# Mutating a minibinder against a four-helix bundle copper-binding protein

The target is a four-helix bundle copper-binding protein from an Armatimonadota bacterium.

Target sequence: MSDVTKKELLKTIRAATAAYLDLCAVEMEARNATLAEAEKTISDEVETIKKNVDCPTACQMAYQYCINQPGANRALCLAEKTECMADCDEEA

Starting binder: SAEEEARAAALFQSMYSSWVSASQNLPSDADLDRFRDESFRRYLEIFAADPALIHRVAEVAKRSDPEARRLFIGQLKVFIRRAERVLRQ

The two are predicted to dock like this:
Amino acid sequence: MSDVTKKELLKTIRAATAAYLDLCAVEMEARNATLAEAEKTISDEVETIKKNVDCPTACQMAYQYCINQPGANRALCLAEKTECMADCDEEA
Amino acid sequence: SAEEEARAAALFQSMYSSWVSASQNLPSDADLDRFRDESFRRYLEIFAADPALIHRVAEVAKRSDPEARRLFIGQLKVFIRRAERVLRQ
């Protein structure tokens, strides 16, 4: 399994990144202007949290907020936490 | 081809089902980290053997429910981050 060559790994990263960007564009288009205000508010709150706590802790707090919302989708909340945590690794 | 499309659809369903199951059964951060590591190893092997499959799975994701699509996007980002870390080592 971990015998993937650096050449194979780089090719995989390029393909995955292209797919990710394409899907992000689809998701942004699917989120209309109605979501733009919510995204701004969430972004401002996340930025404030990052100033006051370490990054992994901020991700956990955002997750707790997500699962406590009426009609929460736990799988979606967990996916958002996973993405948040991945950003923390980049900052380290 | 129809065979490649069927493989991509099956893989997408498997990934989605696995993540939904994990969200129901992983109450701690340690369990989540273990799931991420196991998932990374599995998918790296699959996609390294056929990188074009990633694009085909992404096309399936575009046709899927928004929640499933968002889940896949998050998983793909995590996959990229981990793969980049491995490349740097």
């Amino acid at each position: 399994m971990s015998d993937v060559t650096k050449k194979e790994l780089l090719k995989t990263i390029r393909a995955a990144t292209a797919a990710y960007l394409d899907l992000c564009a689809v998701e942004m288009e699917a989120r209309n202007a109605t979501l733009a205000e919510a995204e701004k508010t969430i972004s401002d709150e996340v930025e404030t949290i990052k100033k006051n706590v370490d990054c992994p802790t901020a991700c956990q707090m955002a997750y707790q907020y997500c699962i406590n919302q009426p009609g929460a989708n736990r799988a979606l909340c967990l996916a958002e936490k996973t993405e948040c945590m991945a950003d923390c690794d980049e900052e380290a | 081809s129809a065979e490649e499309e069927a493989r991509a659809a099956a893989l997408f369903q498997s990934m989605y089902s696995s993540w939904v199951s994990a969200s129901q059964n992983l109450p701690s951060d340690a369990d989540l980290d273990r799931f991420r590591d196991e998932s990374f190893r599995r998918y790296l092997e699959i996609f390294a053997a056929d990188p074009a499959l990633i694009h085909r799975v992404a096309e399936v994701a575009k046709r899927s429910d928004p929640e499933a699509r968002r889940l896949f996007i998050g998983q793909l980002k995590v996959f990229i981050r981990r793969a980049e870390r491995v490349l740097r080592q």

All structures and binding outcomes here are predictions, with no affinity measurements behind them.

## E45→Y, P51→R, R69→W and R70→E

Binder R69 and R70, on helix 4, both form salt bridges with target E27. The binder's P51 grazes target K11, T12 and A15, while its E45 has no lasting contact.

Predicted affinity is far lower, so the starting sequence remains the working design. The model cannot place this mutant reliably. Losing the arginines and putting an acid beside target E27 is a plausible cause, though the mutations are not tested separately.

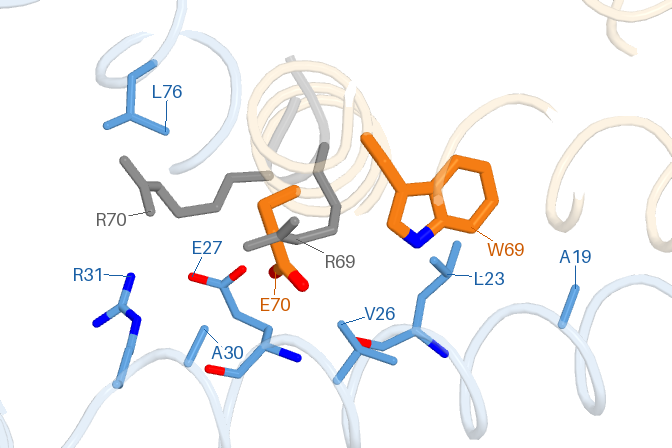
R70→E and R69→W overlaid on the earlier pose, with old side chains gray, new ones orange and target residues, including L23, E27 and R31, blue. These views use one predicted model apiece and draw its polar contacts as dashes; the discussion ignores those that don't recur across predictions.

## A48→N, I73→V and F79→I

On binder helix 4, I73 rests against target Y20, L23 and E27, and F79 against target T12 and A16. Binder A48 meets target V4.

The mutant ranks worse. In a shifted pose, binder N48 hydrogen-bonds to target T12, but V73 falls short of target E27 and I79 has no stable partner. The smaller side chains probably fill the interface less well.

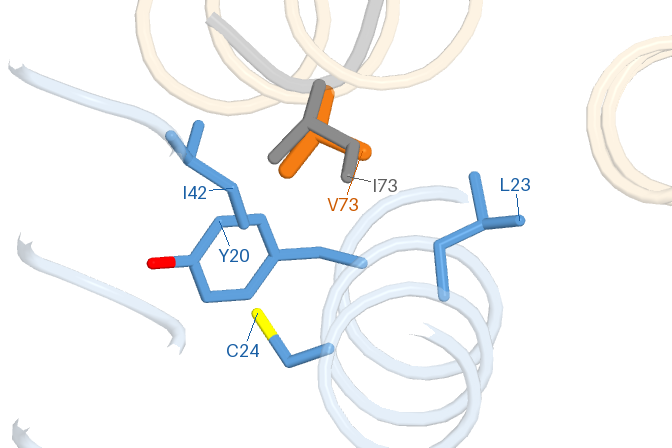
I73→V near target Y20 and L23, with the old binder overlaid on the new pose.

## I80→E

Binder I80, on helix 4, sits against target A16, T17 and Y20.

This one mutation brings a large predicted loss. The binder shifts, and the glutamate hydrogen-bonds to target T17 but leaves Y20. That bond probably cannot repay the cost of pulling a charge out of water into a mostly nonpolar patch.

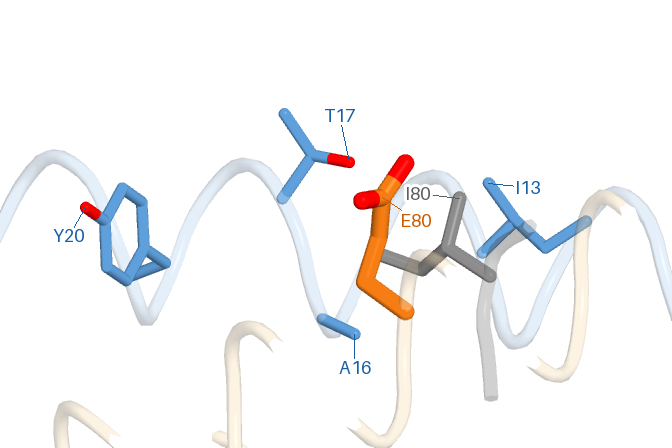
I80→E with target I13, A16, T17 and Y20.

## W19→I, V78→Y and L87→I

Binder W19, on helix 1, covers target L78, A79 and T82. On binder helix 4, V78 touches target T82, and L87 meets target K6, L9 and I13.

Predicted affinity is lower. Binder Y78 keeps target T82, and I87 trades target K6 for L10, but I19 only brushes target A75. The missing surface of the tryptophan ring may explain part of the drop.

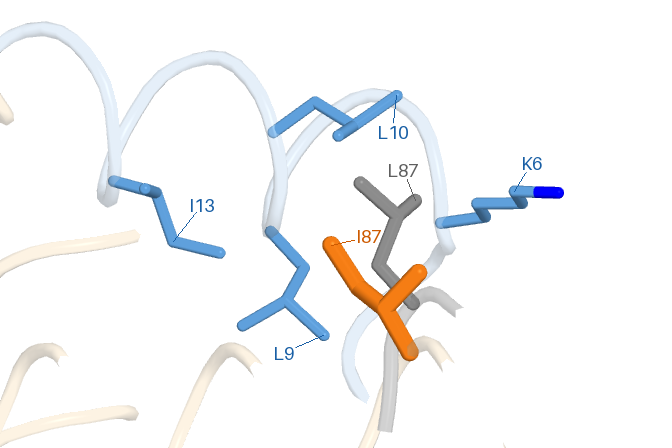
L87→I with target K6, L9, L10 and I13.

## E67→N, L71→M, L76→I and A83→I

These all lie on binder helix 4. E67 skims target N73, L71 touches target A79, L76 lies against target A16, A19 and Y20, and A83 meets target I13.

The mutant ranks better and becomes the working design. The pose shifts: binder M71 reaches N73 in a target loop, and binder W19 gains a backbone hydrogen bond to that asparagine, plus packing against target A75 and L76. Binder I83 adds target L9 and T12, I76 loses target A19, and N67 sits free. A closer fit around the loop may be the benefit, but no single mutation can take the credit.

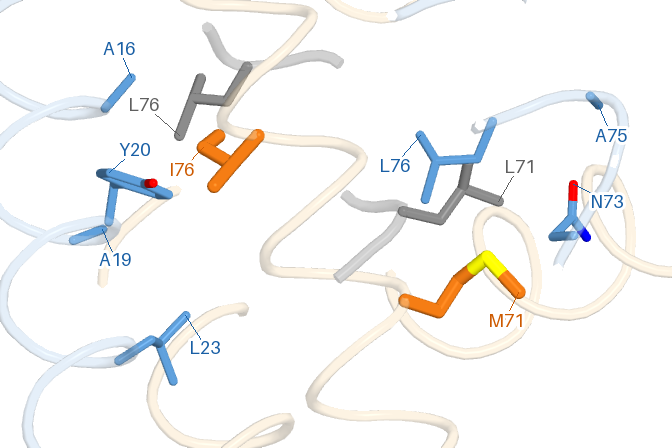
L76→I and L71→M with target A16, A19, Y20 and N73.

## I76→L

Binder I76 touches target A16 and Y20, and this mutation restores the original leucine.

Predicted affinity is essentially unchanged, and the working design keeps isoleucine. Leucine regains target A19, but the patch seems to accept either hydrophobic shape.

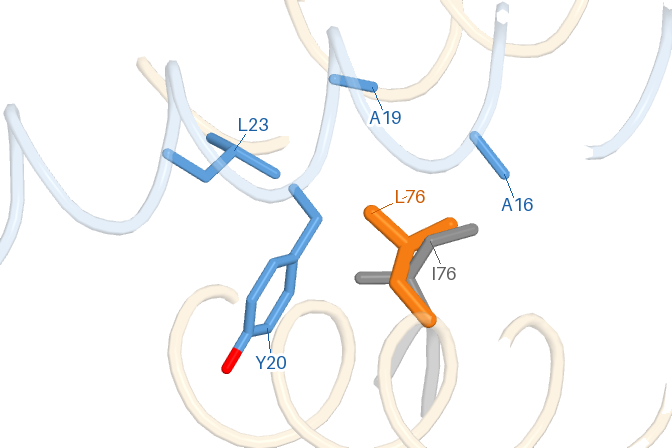
I76→L with target A16, A19, Y20 and L23.

## K62→R, V78→L and R81→Y

Binder K62, on helix 3, forms a salt bridge with target D22, as binder R81 does with target D87. Binder V78 now sits against target A79 and E80.

By the model, this mutant is far less likely to bind. The binder moves, its R62 touches only target V26, and its L78 and Y81 disengage. The broken salt bridges probably contribute, as may the loosening of binder W19.

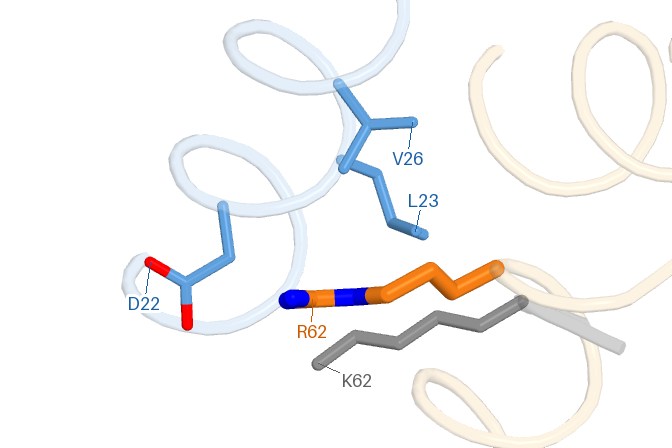
K62→R with target D22, L23 and V26.

## F47→H, I73→F, Q75→A and R81→L

Binder I73 nestles against target Y20, L23 and E27, and binder R81 pairs with target D87. The binder's F47 and Q75 lightly touch target T12 and L76, respectively.

The mutant ranks far worse, and no dependable pose emerges. Crowding by the new phenylalanine and removal of the salt bridge are both possible reasons.

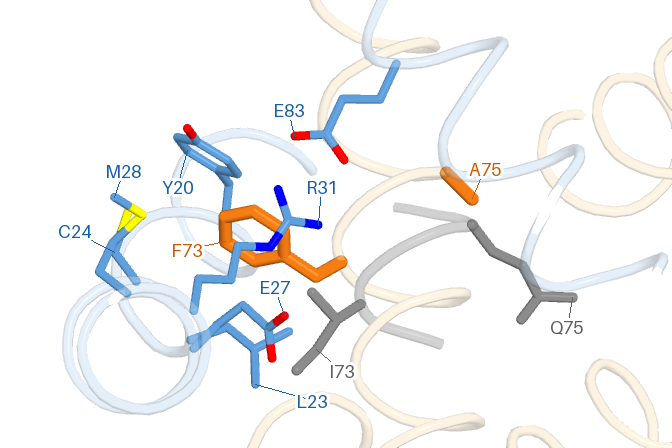
I73→F and Q75→A with target Y20, L23, C24 and E27.

## S23→N

Binder S23, on helix 1, touches target N73 and hydrogen-bonds to the backbone of target R74.

The result is a predicted loss. Asparagine merely grazes target N73 and A75, and the hydrogen bond is gone. Both side chains are polar, but serine's short reach seems better suited to this spot.

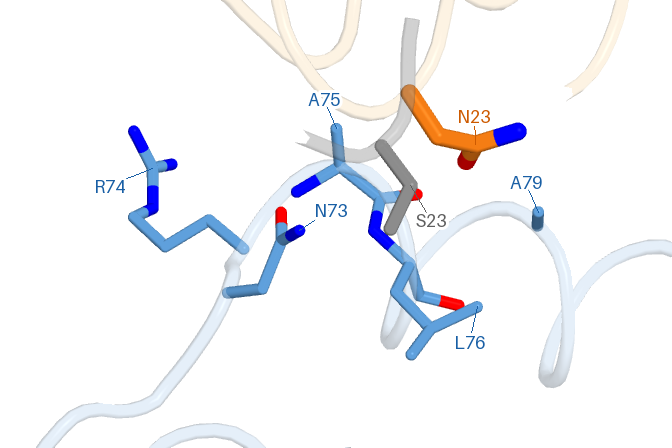
S23→N with target N73, R74 and A75.

## V20→Y, A48→S, K62→N and R85→Y

Binder R85, on helix 4, forms salt bridges with target E83, D87 and E90, and binder K62 with target D22. The binder's V20 brushes target N73, and its A48 meets target V4.

Predicted affinity is much lower. In a shifted pose, binder Y20 finds target T57, S48 keeps target V4, and N62 touches target L23, while Y85 has no partner. Removing positive charges that face target acids is the likely problem.

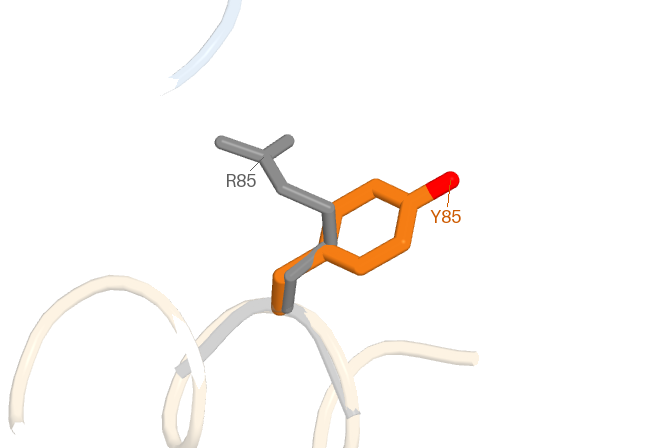
R85→Y, with the old binder overlaid on the new pose.

## R88→Y

Binder R88, at the end of helix 4, makes a salt bridge with target E90.

The mutant ranks far worse. Tyrosine makes no lasting contact, and the distant binder residues W19 and S23 lose contacts with target N73. The charge pair may help hold the whole binder in position.

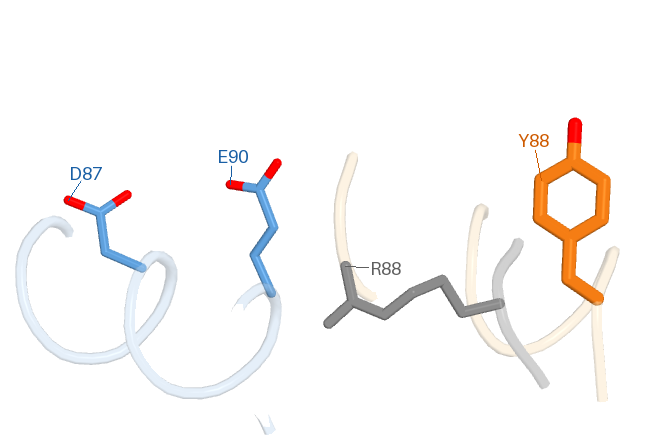
R88→Y with target D87 and E90.

## D29→E

On binder helix 2, D29 pairs with target R74 and leans on target L78.

The model finds this mutant less likely to bind. Glutamate keeps neither contact, and binder W19 slips from target N73, A75 and L76. Since the charge is the same, the extra length is probably responsible.

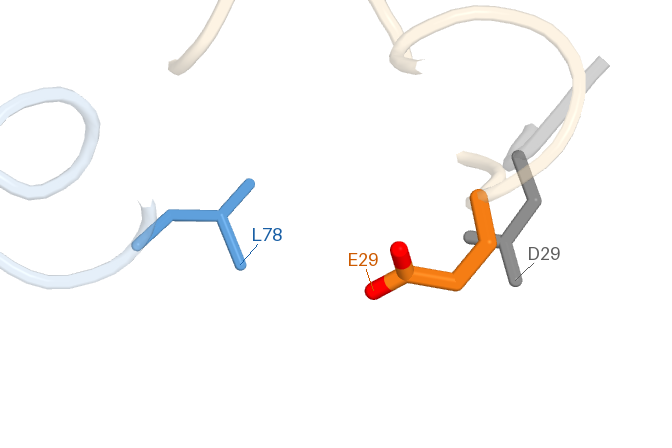
D29→E near target L78, with the old binder overlaid on the new pose.

## R41→Q, R85→E and L87→A

Binder R85 engages the target's acidic E83, D87 and E90, and binder L87 covers target L9, L10 and I13. Binder R41 just reaches target M1.

A large predicted loss follows. The pose moves, with binder Q41 on target M1, E85 detached and A87 only skimming target K6. Charge repulsion and lost hydrophobic packing could both contribute.

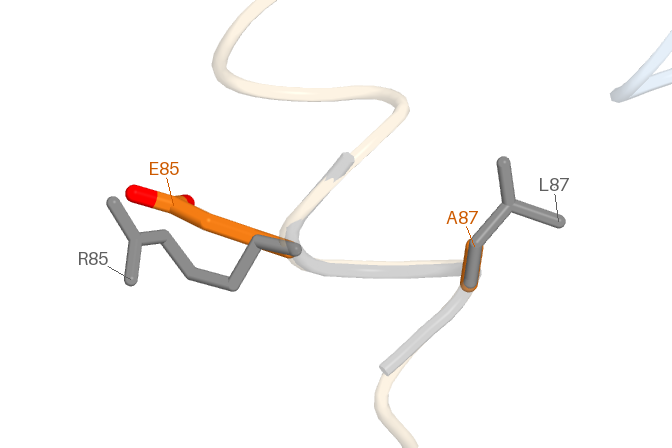
R85→E and L87→A, with the old binder overlaid on the new pose.

## I54→D, H55→I, F72→V and E84→M

On binder helix 3, I54 touches target A15 and A16, and H55 touches target A15. On binder helix 4, F72 meets target L23, and E84 meets target I13.

Predicted affinity is far lower. With no trustworthy pose the cause is uncertain, though aspartate looks a poor match for the target's nonpolar alanines.

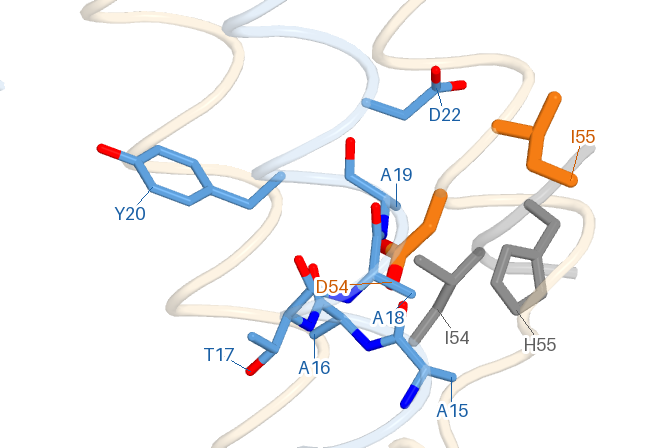
I54→D and H55→I overlaid on the earlier pose, near target A15, A16 and A19.

## D33→H, I73→R, L87→M and R88→L

Binder D33 grazes target L78 and T82. On binder helix 4, I73 contacts target Y20, L23 and E27, L87 covers target L9, L10 and I13, and R88 pairs with target E90.

This mutant ranks worse. Binder M87 preserves its packing, and R73 adds target C24 but approaches the positive target R31. Binder H33 and L88 sit free. Repulsion and the missing salt bridge may outweigh the added contact.

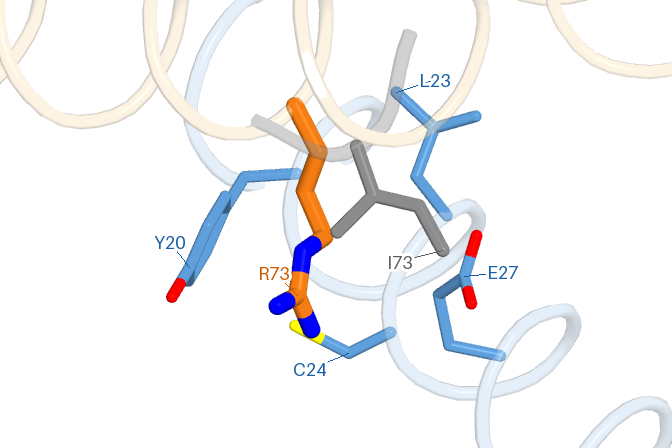
I73→R with target Y20, L23, C24 and E27.

## H55→Y, R70→V and E84→V

Binder R70 forms a salt bridge with target E27, despite lying near target R31. The binder's H55 touches target A15, and its E84 touches target I13.

The predicted loss is large. Binder Y55 adds target A18, V70 rests on target E27 and L76, and V84 hardly reaches target I13. Valine's packing probably cannot replace the charge pair, although the other mutations may share the blame.

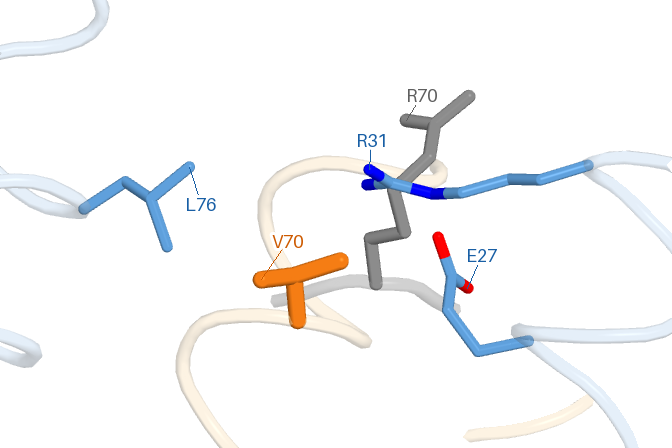
R70→V with target E27, R31 and L76.

## L32→P, F40→M, P51→D and I83→D

On binder helix 2, L32 lies against target R74, A75 and L78, and F40 against target M1. Binder P51 skims target K11, T12 and A15, and binder I83 contacts target L9, T12 and I13.

By the model, binding is far less likely, and the placement is unresolved. Proline may disrupt helix 2, while aspartate at binder position 83 would face a largely hydrophobic surface.

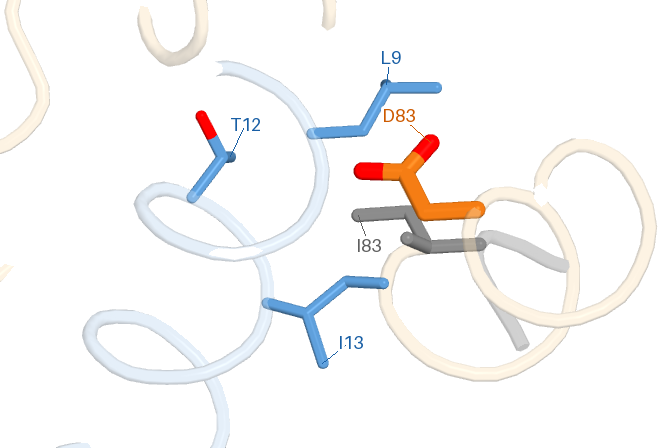
I83→D with target L9, T12 and I13.

## D33→Q, N67→E and I76→L

Binder D33 makes only glancing contact with target L78 and T82. The binder's N67 has no stable partner, and its I76 touches target A16 and Y20.

Predicted affinity is higher, and all three mutations enter the working design. Binder Q33 settles against target L78 and hydrogen-bonds to T82, while binder E67 brushes target G71 and L76 regains target A19. I76→L was neutral alone, so glutamine's longer reach is an appealing explanation, though it is not isolated from N67→E.

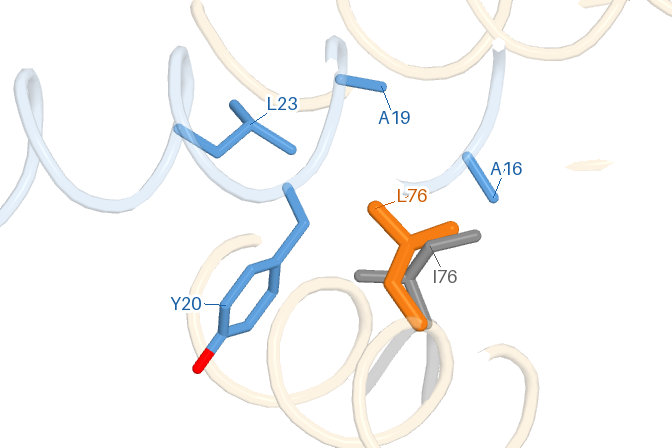
I76→L beside target A16, A19, Y20 and L23.

## I83→A

Binder I83 now touches target L9 and I13, and this mutation returns it to the starting alanine.

The mutant ranks better and is carried forward. Alanine touches only target I13, but binder V86 recovers target L9 and binder L87 recovers target K6, while giving up L10. A small residue may let its neighbors settle more comfortably, which suggests that A83→I earlier rode along with more useful changes.

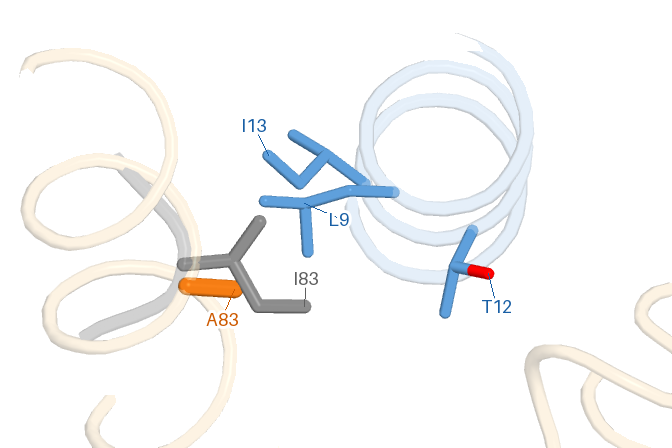
I83→A with target L9, T12 and I13.

## The final design: D33→Q and L71→M

That last mutant is the best overall and ranks far better than the start, with a confidently predicted interface. After the reversions, only D33→Q and L71→M remain.

Final binder: SAEEEARAAALFQSMYSSWVSASQNLPSDADLQRFRDESFRRYLEIFAADPALIHRVAEVAKRSDPEARRMFIGQLKVFIRRAERVLRQ

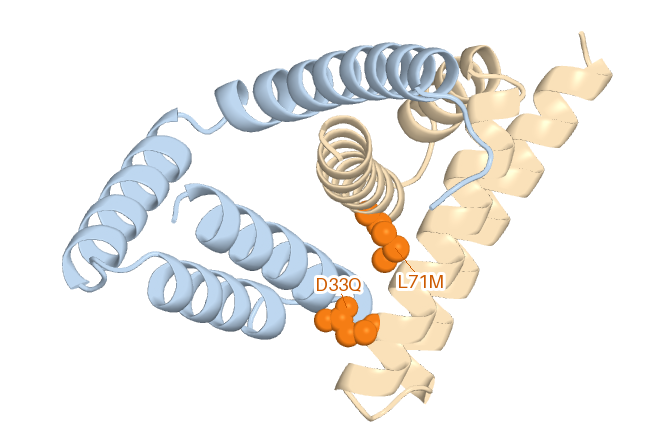
The final complex, with the target pale blue, the binder pale orange, and the D33→Q and L71→M side chains as orange spheres.

## What this target wants from a binder

The predictions favor a hydrophobic stripe along binder helix 4, facing target L9, I13, A16, Y20 and L23. Binder I80 has the most direct support, with I73, F79 and L87 implicated through combined mutations. Binder position 76 takes leucine or isoleucine, while position 83 does better with alanine than isoleucine.

Around that stripe, the model prefers positive side chains opposite the target's acids: binder K62 at target D22, binder R69 and R70 at target E27, and binder R81, R85 and R88 at the target's E83, D87 and E90 cluster. Of these, only R88 is tested alone.

For the target's stretch from N73 to T82, the favored binder offers a broad W19, a flexible M71, short S23 and D29 side chains, and a hydrogen-bonding Q33.

The predictions argue against putting charges in the hydrophobic stripe, removing the basic residues around it, or lengthening binder S23 and D29, where even conservative mutations lower predicted affinity.